# Side-chain variants of a minibinder against a DUF218 domain-containing protein

The site on this DUF218 domain-containing protein poses a problem of mixed chemistry. Its helices and loops place aliphatic side chains among amides, histidines and charges of both signs, so a binder must cover nonpolar surface while compensating polar groups for the water they lose.

Target sequence: MTYPFDCLTELVFVPEEEPRPADIILVPGGSHTQPMAIAAQLYHEGYAPLVLPSGGNNPKLDRTEWEHLQQIGVSLGVPEHAILREDKAKNTFDNARNSWSIIKEHQLEVNRAILVCKAYFSRRALMTYQAVFPPTVQFCVQQDSTRVNRHDWFKEEAGIKLVLTEARKIATYFEPHIPRWVERQASSR

The binder has 93 residues and meets the target through its first and fourth helices.

Starting sequence: SDDEEDEKTDLDFSFVYVVTLTAIRNLVNEEKKEKALKVIKETAEKYKNRERFKEVYEKMIRLEELLKKNASKEELMEALKEYRKAMKEALRQ

Folding the sequences together gives this model.
């Protein structure tokens, strides 16, 4: 079945893809547990040797988003030494900028990263990390689709609000980045 | 809330996945195998009467059977892939 709003689905939701081996798993912060559970599974499957959850204070939590996610990872058997720390980010651009800084501080060579997030956040997360990370870094997106996914977001008012909010954020936050991407590609021929 | 129930279920199923994967990668380690069998049995009991998760339950029982009979690493990994597919499908609904 097709709908007039299918273009919003394609805008907001990155297509699902199989994971590929990567240098690091990146988890933008939040209060949800599922993205870190997916990151732990990918780690145990051998897709990357490191996991970097990212996020600072959150009023829904009695700890930083990083600490919350780290505890989930450890509870799922990810060793503490495999989890890098970023506990200051206040928003998604901070997640990306601070995560890149941590990667540089550890002198890590990153050519591919797996970005793990909620499905309805996937496009904005991907664009944010692409805007911040060097263009040589390839991203593989892995997403949690257990609530508000590409097939059902429009069936309830809450899903509709979340997806339209994400669409608005994409339209708002990337105006300065579009010309930069165009210029970057023209100069890299 | 529905989100909280799904998060708890996701963690339960993810734990089955990671302990089973660890056991498969360390098949000579009886402690890893026994931990996986215990976690599978306890999780299967918790969800056995949940129609939404019937396929996940059946795949957990299959994993338990294969571990108990010391099935090959290849057979165990294939069963684990089928378990993961079932849990993703059930949690999507």
């Amino acid at each position: 079945m097709t709908y007039p709003f299918d273009c919003l689905t394609e805008l907001v939701f990155v297509p699902e893809e199989e994971p590929r081996p990567a240098d690091i798993i990146l988890v933008p912060g939040g209060s949800h547990t599922q993205p870190m559970a997916i990151a732990a599974q990918l780690y145990h499957e051998g897709y990357a040797p490191l996991v970097l959850p990212s996020g600072g204070n959150n009023p829904k939590l009695d700890r930083t988003e990083w600490e919350h996610l780290q505890q989930i990872g450890v509870s799922l058997g990810v060793p503490e030494h495999a989890i890098l720390r970023e506990d200051k980010a206040k928003n998604t651009f901070d997640n990306a900028r601070n995560s890149w800084s941590i990667i540089k501080e550890h002198q890590l060579e990153v050519n591919r990263a797996i970005l793990v997030c909620k499905a309805y956040f996937s496009r904005r997360a991907l664009m944010t990390y692409q805007a911040v990370f060097p263009p040589t870094v390839q991203f593989c997106v892995q997403q949690d689709s257990t609530r508000v996914n590409r097939h059902d977001w429009f069936k309830e008012e809450a899903g509709i609000k979340l997806v339209l909010t994400e669409a608005r954020k994409i339209a708002t936050y990337f105006e300065p980045h579009i010309p930069r991407w165009v210029e970057r590609q023209a100069s890299s021929r | 809330s529905d989100d909280e129930e799904d998060e708890k279920t996701d963690l339960d199923f993810s734990f089955v996945y990671v302990v089973t994967l660890t056991a498969i990668r360390n098949l000579v380690n009886e402690e890893k195998k026994e931990k996986a069998l215990k976690v599978i049995k306890e999780t299967a009991e918790k969800y056995k009467n949940r129609e939404r998760f019937k396929e996940v339950y059946e795949k957990m029982i299959r994993l338990e059977e294969l571990l108990k009979k010391n099935a090959s690493k290849e057979e165990l990994m294939e069963a684990l892939k089928e378990y993961r597919k079932a849990m993703k499908e059930a949690l999507r609904q």

All structures and binding effects described here are computed predictions, and none is an experimental measurement. Each variant is made from and compared with the reference, the best design up to that point.

## Y17H

Binder Tyr17, in helix 1, lies against target Gln41 and Glu45 and hydrogen-bonds to the latter. Relative to the reference, Y17H greatly weakens the predicted association. The variant has no reliable pose, but histidine is plausibly too short to reproduce both the ring packing and the hydroxyl's bond.

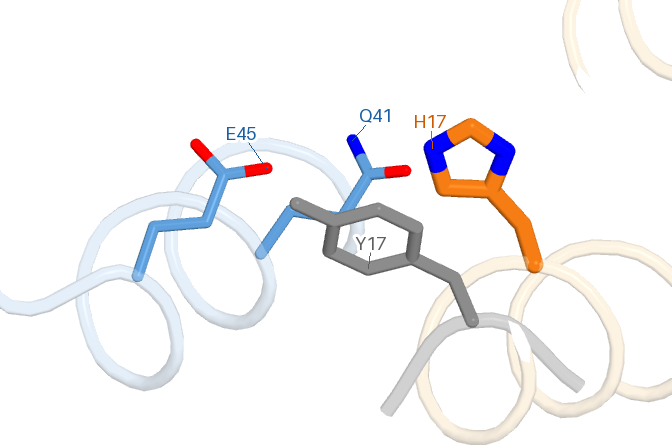
Y17H beside target Gln41 and Glu45, with the old side chain in gray, the new one in orange and target residues in blue. Each close-up shows one of several predicted models, with close polar atoms joined by dashes; some don't hold up in repeat predictions, and the text doesn't count them.

## R25E and R92E

Binder Arg25, in helix 1, hydrogen-bonds to the backbone of target His44 and Glu45 and rests on Glu45. Binder Arg92, in helix 4, grazes target Glu16, Ser145, Thr146 and Asn149. Per the model, R25E with R92E probably lowers affinity. No dependable complex emerges. Glutamate cannot donate arginine's hydrogen bonds and may repel the target's acids, although the two mutations cannot be judged separately.

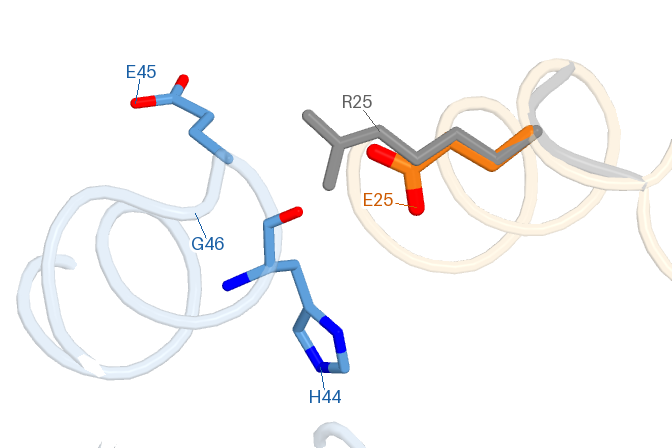
R25E laid onto the reference pose, with target His44, Glu45 and Gly46.

## M87I

Binder Met87, in helix 4, makes only marginal contact with target Gln41. Introducing M87I lowers the predicted affinity. The binding geometry becomes uncertain, and so light an original contact does not explain the loss.

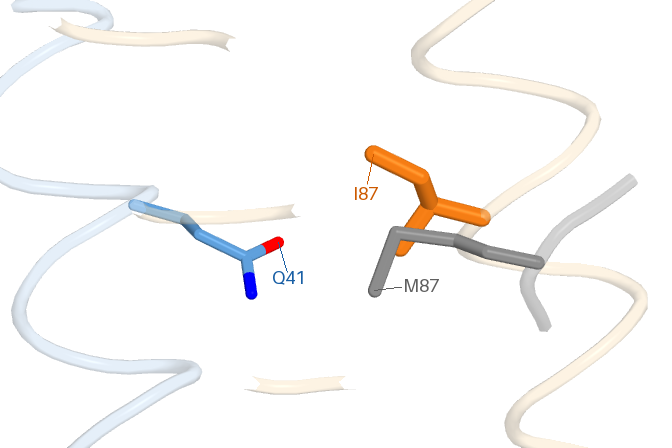
M87I overlaid on the reference pose, with target Gln41.

## R84K

Binder Arg84, in helix 4, hydrogen-bonds to target Gln41 and forms a salt bridge with target Glu45. Introducing R84K gives a large decline in modelled binding. The variant cannot be placed with confidence. Lysine keeps the charge but has less reach and fewer hydrogen-bond donors, which may matter in this sequence context.

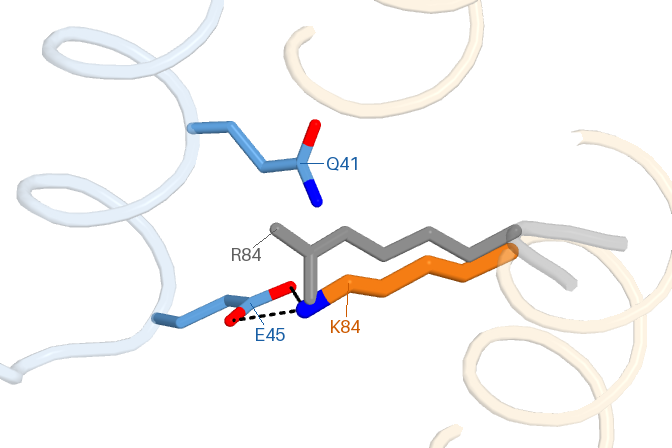
R84K with target Gln41 and Glu45.

## L21N

Binder Leu21, in helix 1, sits against target His44 and Glu45. Carrying L21N, the design is predicted to be a much weaker binder than the reference. No trustworthy pose is available, but polar asparagine is probably a poor substitute for leucine's nonpolar packing. The starting design remains the reference.

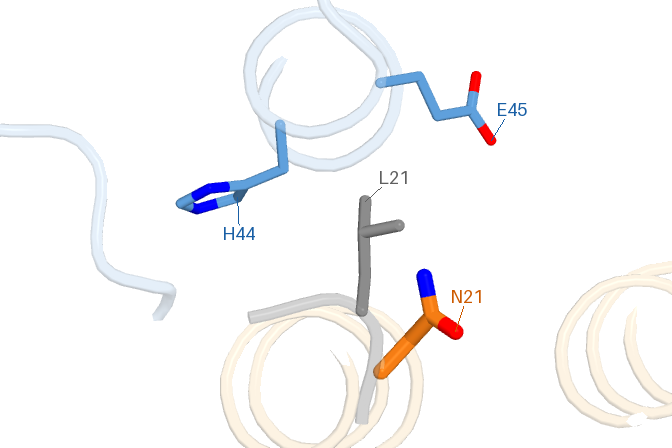
L21N laid onto the reference pose, with target His44 and Glu45.

## D3E

Binder Asp3, near the start of helix 1, forms a salt bridge with target Arg147. Relative to the reference, D3E strengthens the computed association. Glu3 exchanges the salt bridge for a hydrogen bond to target His32, suggesting that the extra methylene brings a more useful partner within reach. D3E is carried forward.

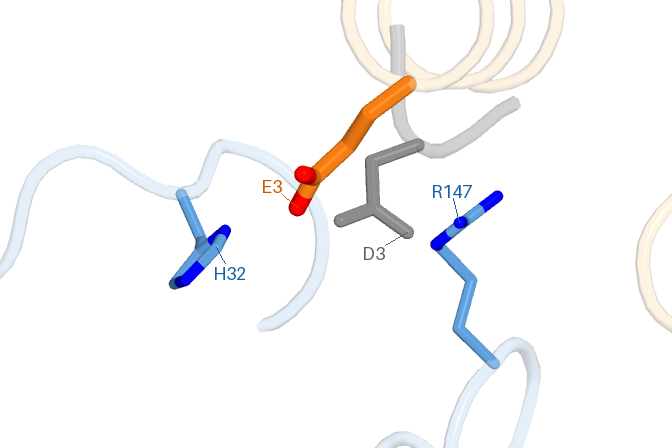
D3E with target His32 and Arg147.

## E7L

Binder Glu7, one helical turn further on, hydrogen-bonds to target His32 and contacts target Thr33. Per the model, E7L probably lowers affinity sharply. The resulting pose is unreliable, and a likely cause is that leucine's side chain cannot bond to the histidine.

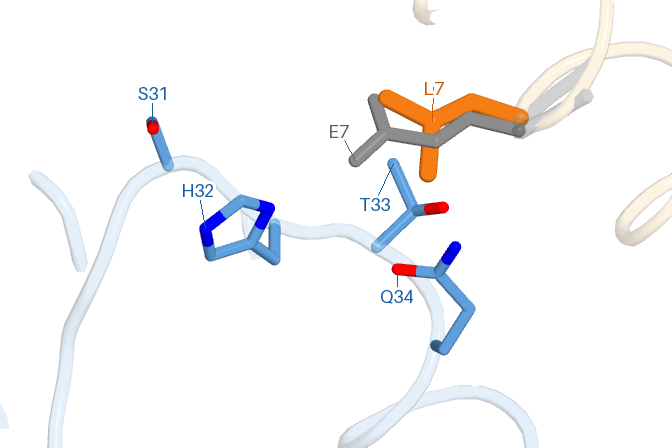
E7L overlaid on the reference pose, with target Ser31, His32, Thr33 and Gln34.

## S14Q and F15E

Binder Ser14 and Phe15, midway along helix 1, both touch target Leu76, and the serine hydrogen-bonds to target Gln41. Introducing S14Q and F15E greatly lowers the expected affinity. No clear binding mode results. Glutamine may crowd a space that suits serine, and glutamate would put a charge against a nonpolar side chain. Either or both could be responsible.

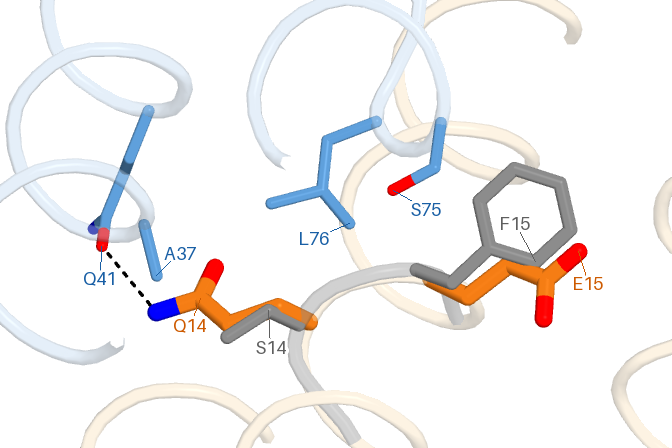
S14Q and F15E with target Ala37, Gln41, Ser75 and Leu76.

## R92S

Binder Arg92, near the C-terminus, brushes target Ser145, Thr146 and Asn149. Introducing R92S brings a decline in predicted binding. Ser92 has no persistent target contact, and binder Leu11 loses its packing against target Thr33. The arginine may help seat the binder indirectly, since its own contacts seem too slight to account for the effect.

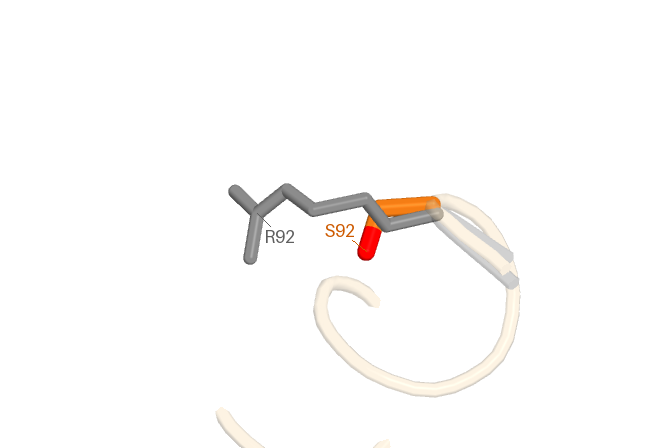
R92S, with the reference binder laid onto the variant's pose.

## F15L

Binder Phe15 rests against target Leu76. Carrying F15L, the design is predicted to be a stronger binder than the reference. Leu15 keeps the same partner, so the gain may reflect a better fit between two aliphatic side chains, though the contacts do not establish this. F15L is retained.

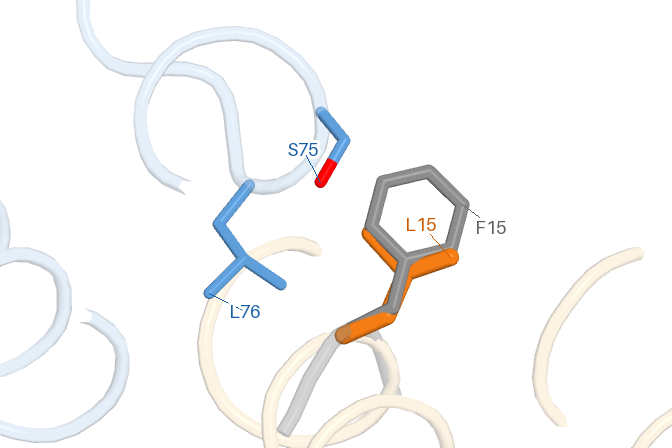
F15L with target Ser75 and Leu76.

## E7D

In the current reference, binder Glu7 hydrogen-bonds to target His32 and lies against target Thr33 and Gln34. Relative to that design, E7D weakens the modelled association. Asp7 still touches Thr33 but bonds to Gln34 in place of His32. Because the charge is unchanged, reaching the histidine appears to be what matters, consistent with E7L.

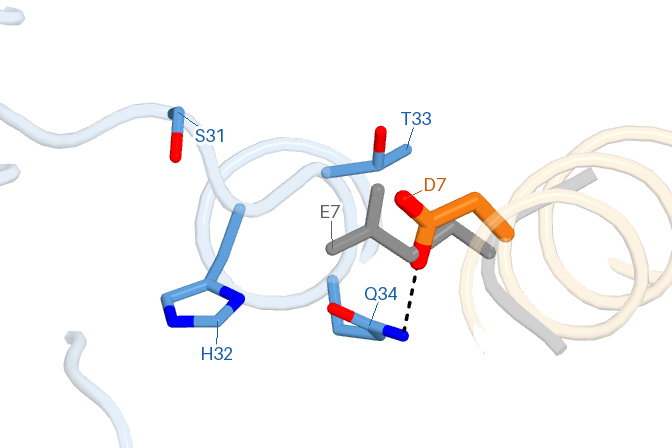
E7D with target Ser31, His32, Thr33 and Gln34.

## R84K on the D3E and F15L background

Binder Arg84 still hydrogen-bonds to target Gln41 and pairs with target Glu45. Per the model, R84K here probably boosts affinity. Lys84 keeps the salt bridge and gives up the hydrogen bond, which is therefore dispensable in this background. The same mutation was strongly unfavorable in the starting design. D3E and F15L may secure helix 1 enough to accommodate it, but the contacts do not explain the reversal. R84K joins the reference.

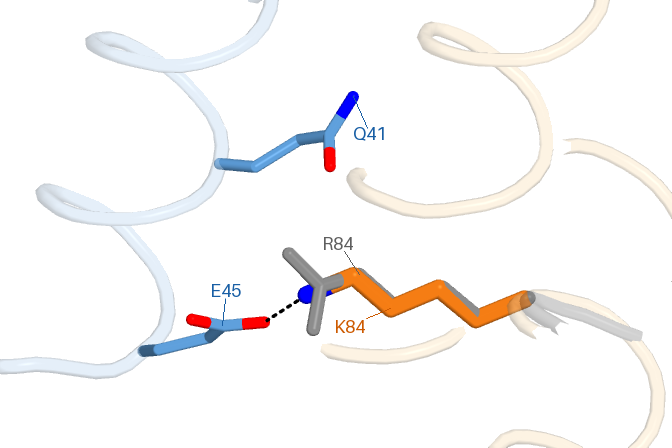
R84K on this background, with target Gln41 and Glu45.

## L91M

Binder Leu91, late in helix 4, only skims target Thr146. Introducing L91M raises the predicted affinity. Met91 touches the threonine just as lightly, while binder Asp10 no longer lies close to target Asp144. Relief of that repulsion could contribute, although the link is indirect. L91M is carried forward.

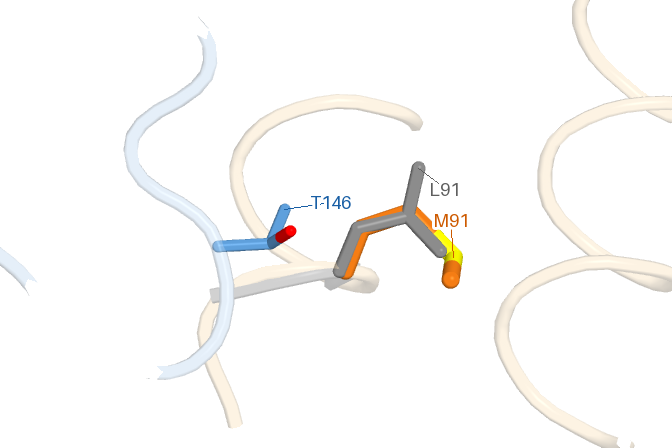
L91M with target Thr146.

## D10F and V28G

Binder Asp10, in helix 1, contacts target Gln34, whereas binder Val28 lies in a loop with no lasting target contact. Introducing D10F and V28G yields an improvement in computed binding. Phe10 spreads across target Gln34, Ala37 and Ile38, and Gly28 stays off the interface. Elsewhere, binder Asp6 gains packing against target Thr146 and Arg147, and binder Arg52 comes near the like charge of Arg147.

Covering nonpolar surface with the aromatic ring is the likeliest explanation, but neither mutation is tested alone. Both are retained.

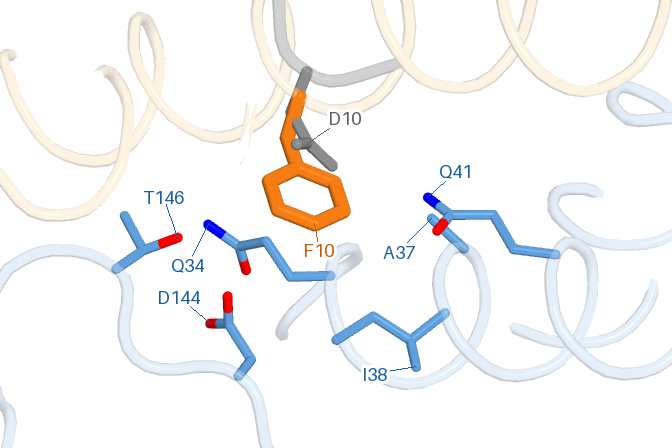
D10F with target Gln34, Ala37, Ile38, Gln41, Asp144 and Thr146.

## E3K and E7I

Binder Glu3 and Glu7 both hydrogen-bond to target His32, and Glu7 also touches target Thr33. Carrying E3K and E7I, the design is expected to be a weaker binder than the reference. Ile7 keeps the threonine contact, but both histidine bonds disappear. Lys3 lies against the positively charged target Arg147, and binder Asp6 loses its packing with target Thr146 and Arg147. Lost bonds and repulsion probably both contribute, in unknown shares.

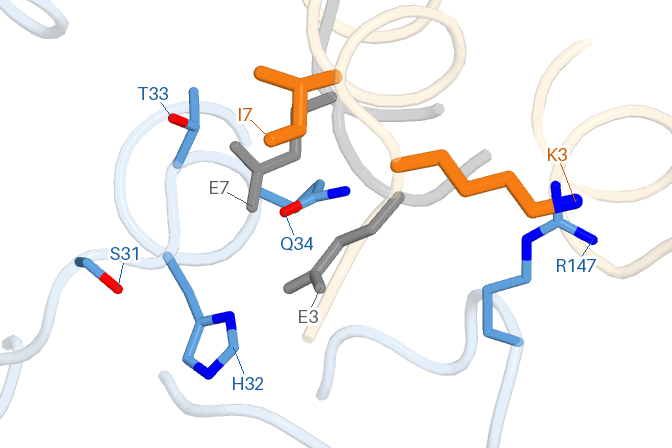
E3K and E7I with target Ser31, His32, Thr33, Gln34 and Arg147.

## M77A

Binder Met77, in helix 4, has no sustained contact with the target. Relative to the reference, M77A leaves the predicted association essentially unaltered. Ala77 likewise stays off the interface, which probably explains the tolerance. The reference keeps methionine.

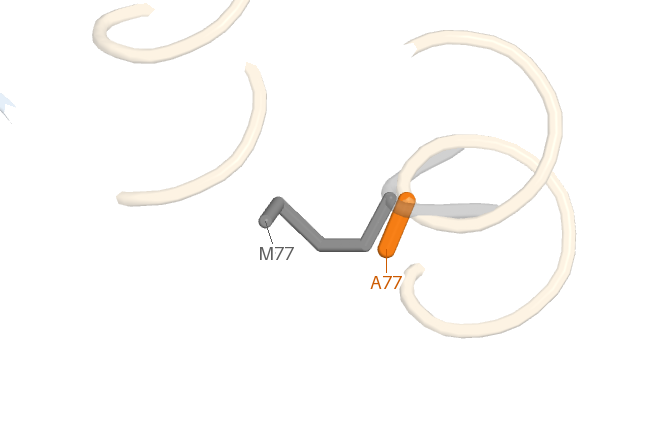
M77A in close-up, with no target residue near enough to be drawn.

## The final design and the target's preferences

The best design carries D3E, D10F, F15L, V28G, R84K and L91M. It has a confidently modelled interface and is predicted to bind far better than the starting design.

Final sequence: SDEEEDEKTFLDFSLVYVVTLTAIRNLGNEEKKEKALKVIKETAEKYKNRERFKEVYEKMIRLEELLKKNASKEELMEALKEYKKAMKEAMRQ

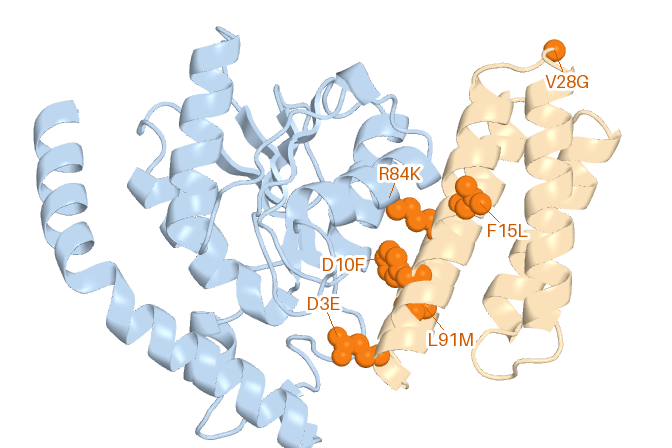
The final complex, with the target in pale blue, the binder in pale orange and side chains that differ from the start as orange spheres.

The predictions favor a binder helix whose chemistry changes along its length. Its N-terminal end is acidic, with glutamates at positions 3 and 7 long enough to reach target His32, and Asp6 paired with target Arg147. Its middle is largely nonpolar: Leu11 meets target Thr33, Leu15 and Val18 meet target Leu76, and Phe10, tested only alongside V28G, covers target Ala37 and Ile38. Among them, the small Ser14 bonds to target Gln41.

Around target His44 and Glu45, the predictions favor an aromatic hydrogen-bond donor at binder position 17, leucine at 21 and arginine at 25. Helix 4 adds a positive charge at 84, where the choice between lysine and arginine depends on the rest of the sequence. Binder Met87, Met91 and Arg92 are preferred over the alternatives tried despite their light contacts.

The changes to avoid, by these predictions, are shorter or nonpolar replacements for Glu7, histidine in place of Tyr17 and asparagine in place of Leu21. Charge reversal at 3 or 25, extra bulk at 14 and an acid at 15 also look unfavorable, although that evidence comes only from paired mutations.